The binder, a nanobody, covered a largely acidic face of phosphoesterase HXTX from Haloferacales, where strands bearing both carboxylates and hydrophobic side chains are flanked by helices and charged loops. All the structures and outcomes here were predicted computationally, and none has been tested by experiment.

Target: MRNTTLFFRSPESVSVYSLNVPVPGGVRRLASELHPRLTAFDTVRDRHTLVAKRLGDDSLDRHRERLRLPLRDVSPFEARVTEIDFFERPTKGSAPVVYLVVESPGLFALHDRLCEEFGSIDGLEGDDYVPHVTLARGGTLEDAEALAALDIDPVTWTVSTLDLWNGKFRESAATLRLR

Starting nanobody: QVQLVESGGGLVQAGDSLRLSCAASGRSFSNYIIGWFRQALGKEREFVAVIHWMRGKTYYTDSVKGRFTISRDNAKNTVYLQMNSLKPEDTAVYYCARGEPSLWSNADNPEDYEYWGQGTQVTVSS

Here is the predicted structure of the unmutated complex.
């Protein structure tokens, strides 16, 4: 663990972490192609994430240890981006939120397994979980509806690694391989 | 623009079966929670059944468990309510509703649904 000189708190640094599915190049290219249509929105994402589970505040080492058993028997699985949709009433931040819909039975199974270990956040996790890749937020419902009406070419990929994502620094702190 | 249209209601005898349909025009149901509610004369609208958008998970009010089955056909953009062993107390106007995919934990609360159909009458005579 890299620590001490960058952190002046306890011997073990604490940050907000999530476990993310790496967004593949095909999905990032799709988002880039959509960018001209996203400029009408207040905020356009330039770094795309796909959250599998929020882990909360703890050290990197503590999260890595707690993830060992839940991930032990998780095999690689498929994920697929199929369409654009939007949330009208996001739990936080400006509305609407325009996103790419993610279809993945394996991701739901992974999420549920992680909820058993880490608990679930009402309205965001467990049976409320909606896997998605945010594109933009803040703007008119008409613009969001116009985006959602577009047909996109689906992107399918195999999830074989996960990122232990540091939300504070917006970076991957570790990569975890699925067996 | 989302519009929901219920159909399949009617007058039947106790013990009969009916299948209600909820068809959406416009945008697909495939990413949304779909619920059935009912309102008997002089009563408040009550939850009947709900189906999850991805998991195939369903939930029913106690009075209809084992008799009613909710299902969906995403290719037809339609959700069904199969109602077996109907009783006079099932008499009501039946409504379908569409909610955002994160609604599941409150899916039995009609106030949380954004889009509603106009309803179809089911009358069960004894």
């Amino acid at each position: 663990m890299r620590n001490t000189t960058l952190f002046f708190r306890s011997p073990e640094s604490v940050s907000v972490y999530s476990l993310n599915v790496p967004v593949p190049g095909g999905v990032r290219r799709l988002a880039s192609e959509l960018h001209p249509r996203l400029t009408a929105f207040d905020t356009v994402r330039d770094r795309h994430t796909l959250v599998a589970k929020r882990l909360g505040d703890d050290s990197l080492d503590r999260h890595r240890e707690r993830l060992r058993l839940p991930l032990r028997d998780v095999s690689p699985f498929e994920a697929r981006v199929t369409e654009i949709d939007f949330f009208e009433r996001p739990t936080k931040g400006s509305a609407p939120v325009v996103y790419l819909v993610v279809e993945s039975p394996g991701l739901f199974a992974l999420h549920d397994r992680l909820c058993e270990e880490f608990g679930s956040i009402d309205g965001l996790e467990g049976d409320d979980y909606v896997p998605h890749v945010t594109l933009a937020r803040g703007g008119t419902l008409e613009d969001a509806e116009a985006l959602a009406a577009l047909d996109i070419d689906p992107v399918t990929w195999t999830v074989s690694t996960l990122d232990l994502w540091n939300g504070k620094f917006r970076e991957s702190a570790a990569t975890l391989r699925l067996r | 623009q989302v519009q929901l249209v219920e159909s399949g209601g009617g007058l039947v005898q106790a013990g009969d079966s009916l299948r209600l349909s909820c068809a959406a025009s416009g945008r697909s149901f495939s990413n949304y929670i779909i619920g059935w509610f009912r309102q008997a004369l002089g009563k408040e609208r009550e939850f009947v059944a709900v189906i999850h958008w991805m998991r195939g998970k369903t939930y029913y009010t106690d009075s209809v468990k084992g008799r009613f089955t909710i299902s969906r056909d995403n290719a037809k953009n339609t959700v069904y309510l199969q109602m077996n062993s109907l009783k006079p107390e099932d008499t009501a106007v039946y409504y379908c509703a569409r909610g955002e995919p994160s609604l599941w934990s409150n899916a039995d609360n009609p106030e949380d649904y954004e889009y509603w159909g106009q309803g179809t009458q089911v009358t069960v005579s004894s």

Numbering runs sequentially along each chain rather than by an antibody scheme. Each mutant was built on the current lead, initially this starting nanobody, and compared with it.

## Mutant 1: position 114

The first change put aspartate in place of Glu114 in CDR3, which packed on and formed a salt bridge with the target's Arg89, close to the like-charged Glu88. The predicted consequence was stronger binding, and this became the current lead.

Aspartate kept the bridge, although the packing went and Glu88 stayed close. Some contacts elsewhere were lost, but the binder's Arg27 gained the target's Glu83 and the backbone of Ile84 and Ala148, which may explain the benefit.

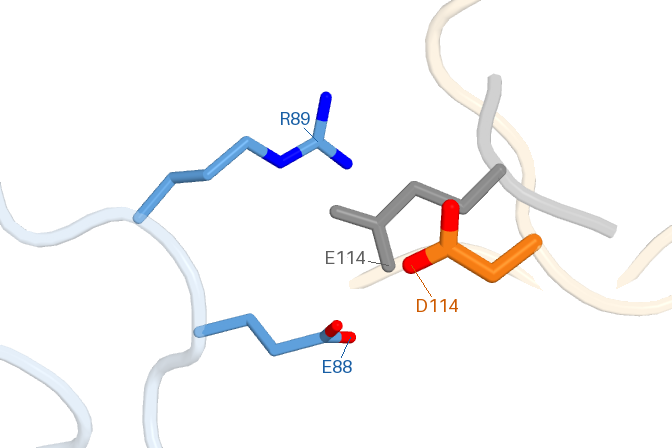
Aspartate in place of Glu114, with the old side chain gray, the new one orange and the target's Glu88 and Arg89 blue. The close-ups each come from a single predicted structure, whose polar contacts are dashed; the description keeps to bonds found in a majority of the models.

## Mutant 2: position 31

Threonine went in place of Asn31 in CDR1, which hydrogen-bonded to the target's Asp85 and Tyr99 and packed on Val101. In the model, this variant seemed to bind far less strongly.

Threonine lost Tyr99, and the binder's Arg27 gave up its new contacts. The shorter, branched side chain probably seated the loop differently.

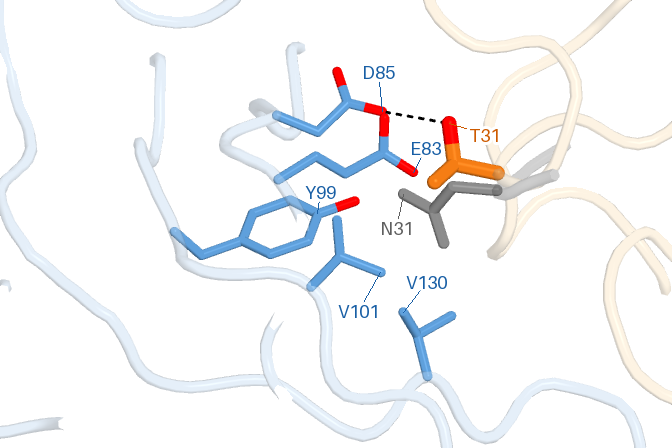
Threonine in place of Asn31, with the target's Asp85, Tyr99 and Val101.

## Mutant 3: position 105

Arginine went in place of Ser105 in CDR3, which hydrogen-bonded to the target's Asp128 through both backbone and side chain. The prediction was a much less potent binder.

No reliable bound arrangement emerged. Arginine's charge suits an acidic loop, but there was perhaps room only for something small.

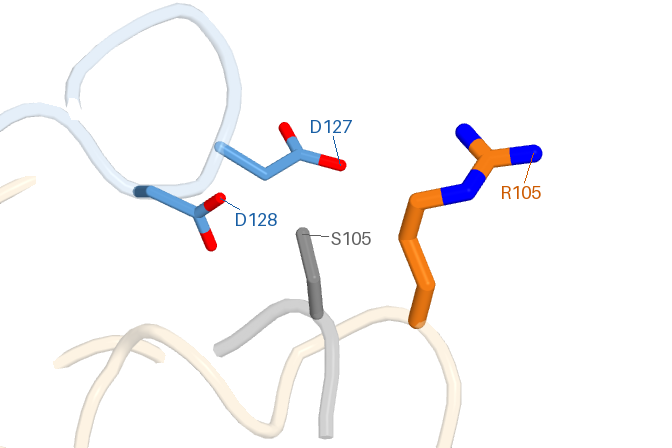
Arginine in place of Ser105, with the target's Asp127 and Asp128.

## Mutant 4: positions 31, 102, 105 and 111

This mutant had arginine in place of Asn31, phenylalanine in place of Ser102, histidine in place of Ser105 and glutamine in place of Glu111. Asn31 and Ser105 made the hydrogen bonds described above, Ser102 grazed the target's Gly123, Asp128 and Val130, and Glu111 had no stable partner. Computed affinity was sharply reduced.

The binder could not be placed with confidence. Crowding at 31 or 105 was plausible, though no single change could be blamed.

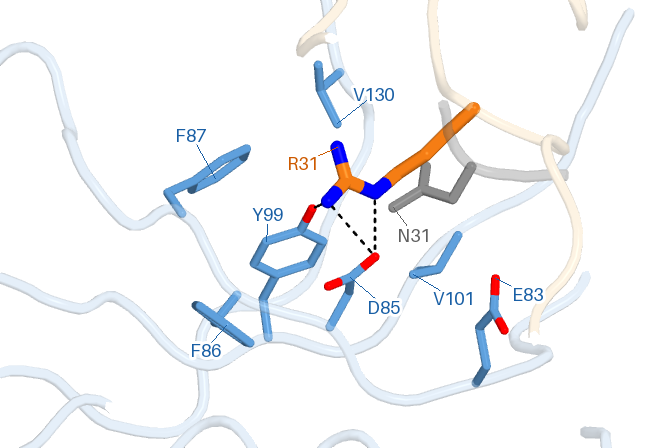
Arginine in place of Asn31, with the target's Asp85, Tyr99 and Val101.

## Mutant 5: position 30

Valine went in place of Ser30 in CDR1, which hydrogen-bonded to the target's Glu83. The change was predicted to be highly detrimental to binding.

Valine lay against the target's Glu83 and Glu103, and the binder's Asn31 lost its bond to Asp85. Covering carboxylates without offering a donor was probably costly.

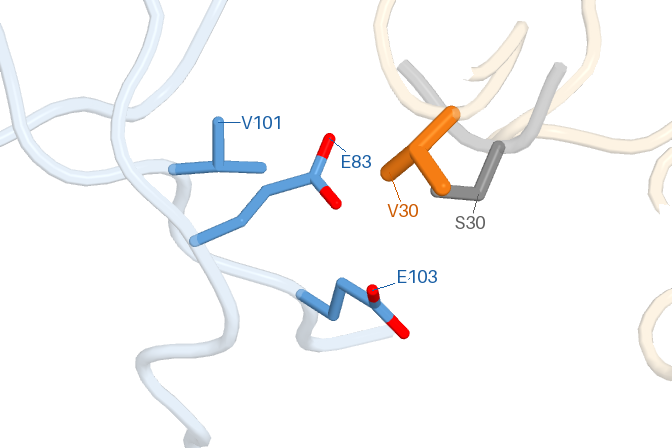
Valine in place of Ser30, with the target's Glu83 and Glu103.

## Mutant 6: position 103

Phenylalanine went in place of Leu103 in CDR3, which only brushed the target's Arg89 and Asp128. Modelled binding held about steady, and the current lead stayed.

The ring packed on Arg89, as aromatics often do, but that contact apparently added little.

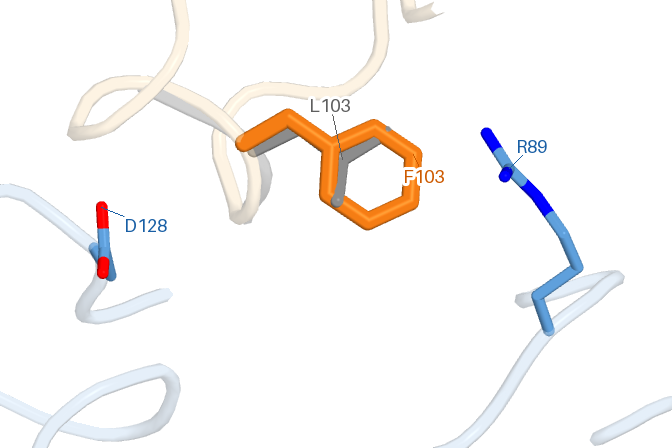
Phenylalanine in place of Leu103, with the target's Arg89 and Asp128.

## Mutant 7: positions 102, 103, 104 and 111

Here CDR3 took glutamine in place of Ser102, phenylalanine in place of Leu103, phenylalanine in place of Trp104 and aspartate in place of Glu111. Only Trp104 had been firmly engaged, packing on the target's Asp127 and bonding through its backbone to Asp128. The computed result was stronger binding, and all four changes entered the current lead.

Gln102 packed on the target's Phe87, Phe103 lay on Arg89, and Asp111 just reached Arg89. Phe104 preserved the tryptophan's contacts, while the binder's Arg55 lost its bridge to Asp127. The added packing may have helped, but Phe103 alone had been neutral and the other changes were not isolated.

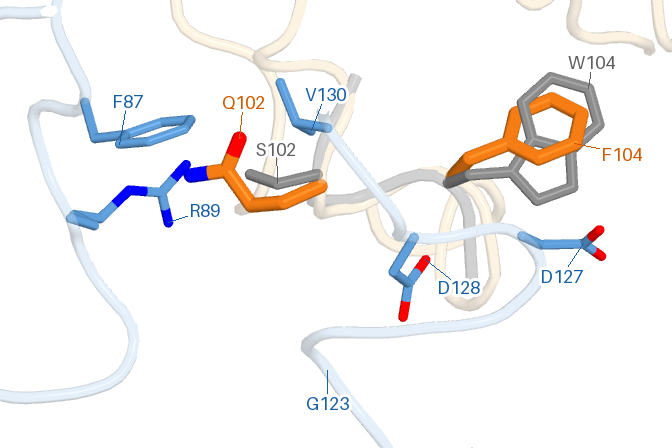
Glutamine in place of Ser102 and phenylalanine in place of Trp104, with the target's Phe87, Asp127 and Asp128.

## Mutant 8: positions 28, 29, 31 and 103

Threonine went in place of each of Ser28, Phe29 and Asn31, and asparagine in place of Phe103. The first two had no lasting target contacts, Asn31 held the target's Asp85 and Tyr99, and Phe103 rested on Arg89. This variant was predicted to bind much less strongly.

Thr31 kept both partners this time, and Thr29 bonded to Asp85. However, the binder's Arg27 lost Glu83 and Ile84, its Tyr32 lost Asp85, and Asn103 scarcely reached the target. A reshaped CDR1 was one possible cause.

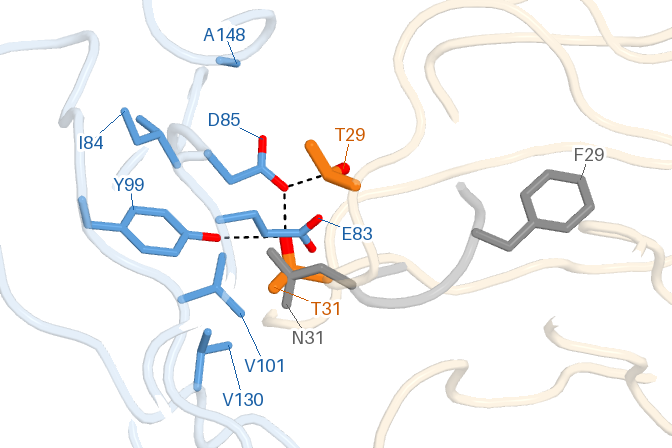
Threonine in place of Phe29 and Asn31, with the target's Glu83, Asp85 and Tyr99.

## Mutant 9: positions 31, 102, 109 and 111

The changes were threonine in place of Asn31, asparagine in place of Gln102, aspartate in place of Asn109 and glutamate in place of Asp111. Besides Asn31's usual bonds, Gln102 packed on the target's Phe87, Asp111 skimmed Arg89, and Asn109 had no regular contact. The combination was expected to make the binder far less potent.

Thr31 lost Tyr99 and the shorter Asn102 only grazed Phe87; either could have contributed. Contacts at 109 and 111 were unchanged.

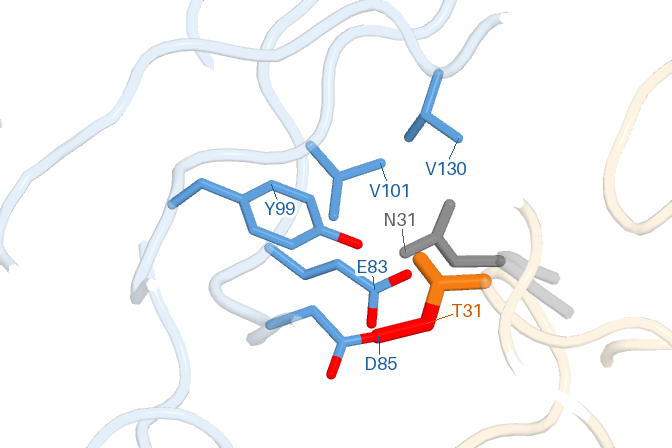
Threonine in place of Asn31, with the target's Asp85, Tyr99 and Val101.

## Mutant 10: position 31

Threonine in place of Asn31 was next tried alone on the current lead, where the asparagine still bonded to the target's Asp85 and Tyr99. Predicted affinity fell steeply.

The Tyr99 bond disappeared, along with the hold of the binder's Arg27 on Glu83, Ile84 and Ala148. New CDR3 bonds to the backbone of the target's Arg89 did not compensate, suggesting that Asn31 helped organize CDR1.

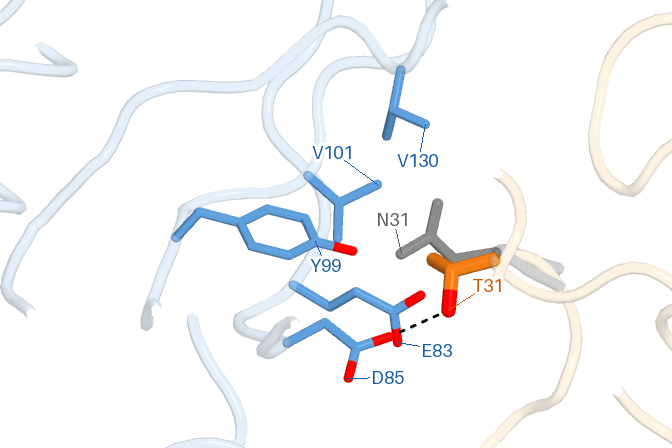
Threonine in place of Asn31, with the target's Glu83, Asp85 and Tyr99.

## Mutant 11: positions 31, 100, 112 and 114

Threonine in place of Asn31 came with aspartate in place of Glu100 and asparagine in place of both Asp112 and Asp114. Asn31 had its usual partners, Glu100 bonded to the backbone of the target's Glu88, and both aspartates formed salt bridges with Arg89. The set was computed to be detrimental to binding.

The Tyr99 bond, the backbone bond and the bridges all went, although Asn114 hydrogen-bonded to Glu88. The decline was milder than with Thr31 alone, perhaps because less negative charge faced the target.

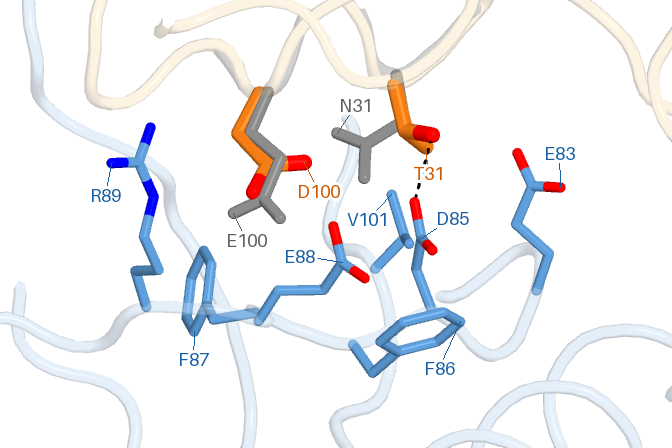
Threonine in place of Asn31 and aspartate in place of Glu100, with the target's Asp85, Glu88 and Arg89.

## Mutant 12: position 112

Asparagine went in place of the binder's Asp112 in CDR3, a salt-bridge partner of the target's Arg89. With this change, predicted binding improved, and the mutant became the current lead.

Asn112 hardly contacted Arg89, but the binder's Asp111 gained a backbone hydrogen bond to it. With Asp114 still paired to that arginine, the second charge may have been a liability near so acidic a surface.

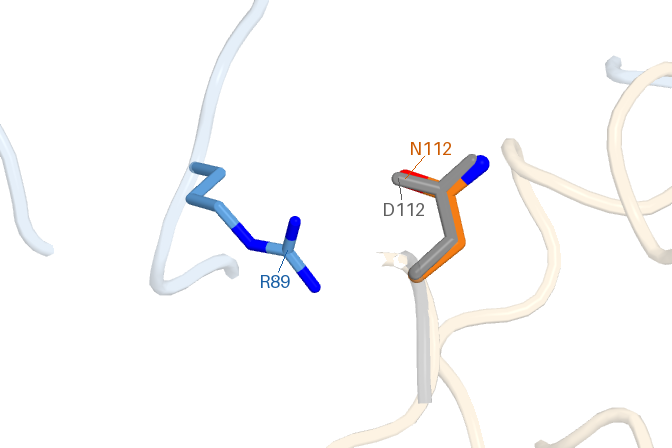
Asparagine in place of the binder's Asp112, with the target's Arg89.

## Mutant 13: position 55

Aspartate went in place of Arg55 in CDR2, which packed on the target's Phe108, formed a salt bridge with its Asp112 and bonded to the Gly126 backbone. The modelled consequence was greatly weakened binding.

Only a glancing contact with Phe108 remained, although the binder's Lys57 picked up the bridge. A short acid was presumably a poor match for this acidic site.

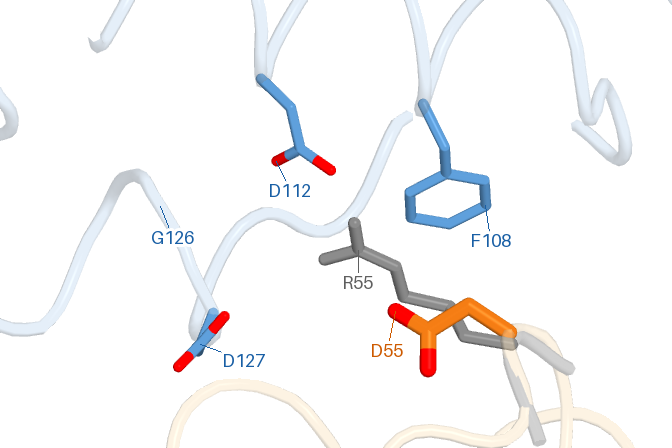
Aspartate in place of Arg55, with the target's Phe108, Asp112 and Gly126.

## Mutant 14: position 55

Alanine went in place of the same Arg55, with its contacts to the target's Phe108, Asp112 and Gly126. By prediction, this variant bound far less strongly.

Alanine still packed on Phe108, and the binder's Lys57 again took over the bridge. Since a neutral residue also cost so much, the loss of arginine's reach and polar bonds seemed to matter beyond any repulsion.

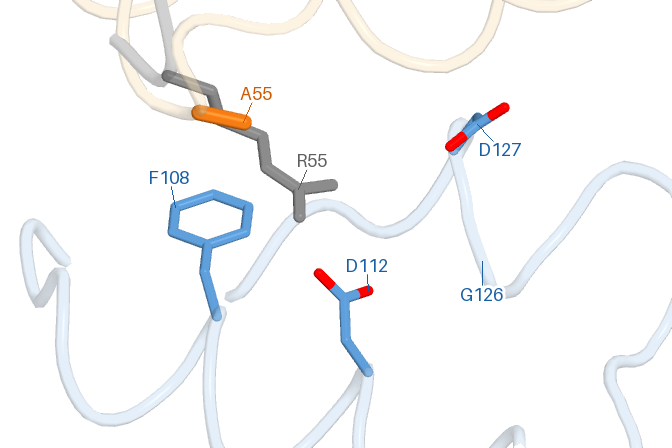
Alanine in place of Arg55, with the target's Phe108, Asp112 and Gly126.

## Mutant 15: positions 31, 32, 100 and 111

This mutant carried threonine in place of Asn31, phenylalanine in place of Tyr32, proline in place of Glu100 and glutamate in place of Asp111. Asn31 and Tyr32 both bonded to the target's Asp85, Glu100 engaged Phe87 and the Glu88 backbone, and Asp111 bonded through its backbone to Arg89. The model suggested a much less potent binder.

Thr31 kept Asp85 but lost Tyr99, and the other three lost their hydrogen bonds. Thr31 alone could have accounted for the decline, leaving their share uncertain.

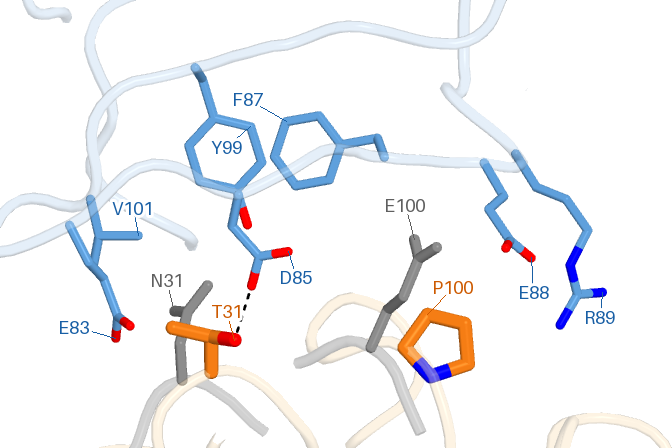
Threonine in place of Asn31 and proline in place of Glu100, with the target's Asp85, Glu88 and Tyr99.

## Mutant 16: position 104

Lysine went in place of Phe104 in CDR3, which packed on the target's Asp127 and bonded through its backbone to Asp128. Expected affinity dropped heavily.

No dependable complex emerged, despite the complementary charge. Tryptophan and phenylalanine had both been accommodated, so a ring may have been needed to support the loop.

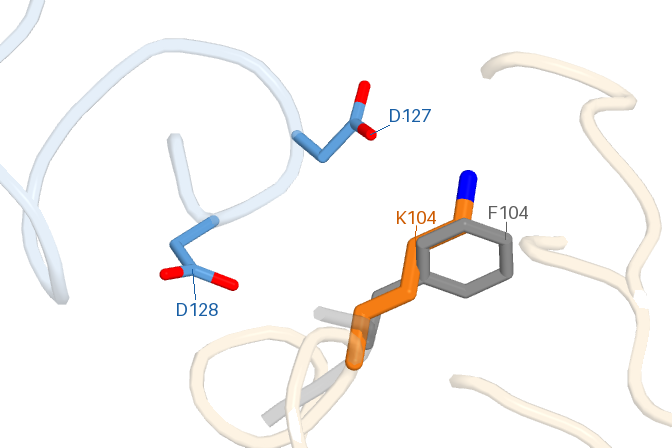
Lysine in place of Phe104, with the target's Asp127 and Asp128.

## What the target favors

The best design was mutant 12, carrying Gln102, Phe103, Phe104, Asp111, Asn112 and Asp114, all in CDR3. Its interface was confidently modelled, and its predicted binding was far stronger than at the start.

Final nanobody: QVQLVESGGGLVQAGDSLRLSCAASGRSFSNYIIGWFRQALGKEREFVAVIHWMRGKTYYTDSVKGRFTISRDNAKNTVYLQMNSLKPEDTAVYYCARGEPQFFSNADNPDNYDYWGQGTQVTVSS

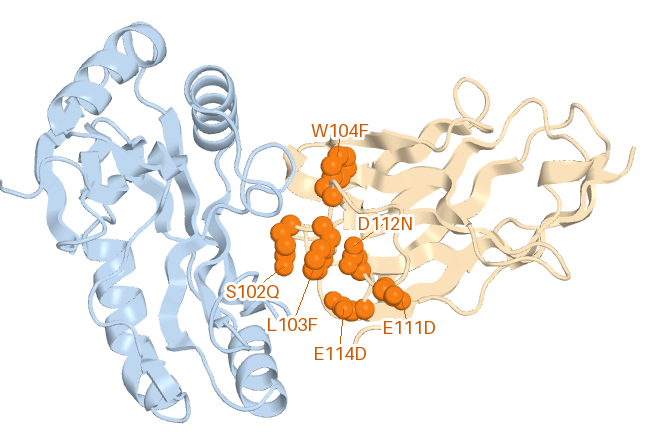
The final complex, with the target pale blue, the binder pale orange and the side chains that differ from the start as orange spheres.

The predictions favor a CDR1 rich in hydrogen-bond donors, with Arg27, Ser30, Asn31 and Tyr32 meeting the target's Glu83, Asp85 and Tyr99. In CDR2 they favor the long, basic Arg55 against the target's Phe108, Asp112 and Gly126. CDR3 did best with an aromatic at 104 and a small serine at 105 against the target's Asp127 and Asp128. Near the target's Arg89, it preferred aspartate at 114 and neutral asparagine at 112, while 103 accepted leucine or phenylalanine. Glu100 and Gln102 packed on the target's Phe87, though neither was tested alone.

The predictions argue against branched residues at 30 or 31, bulk at 105 and removal of Arg55. They also warn against adding positive charge simply because the target is acidic: at 104 and 105, shape appeared to count for more.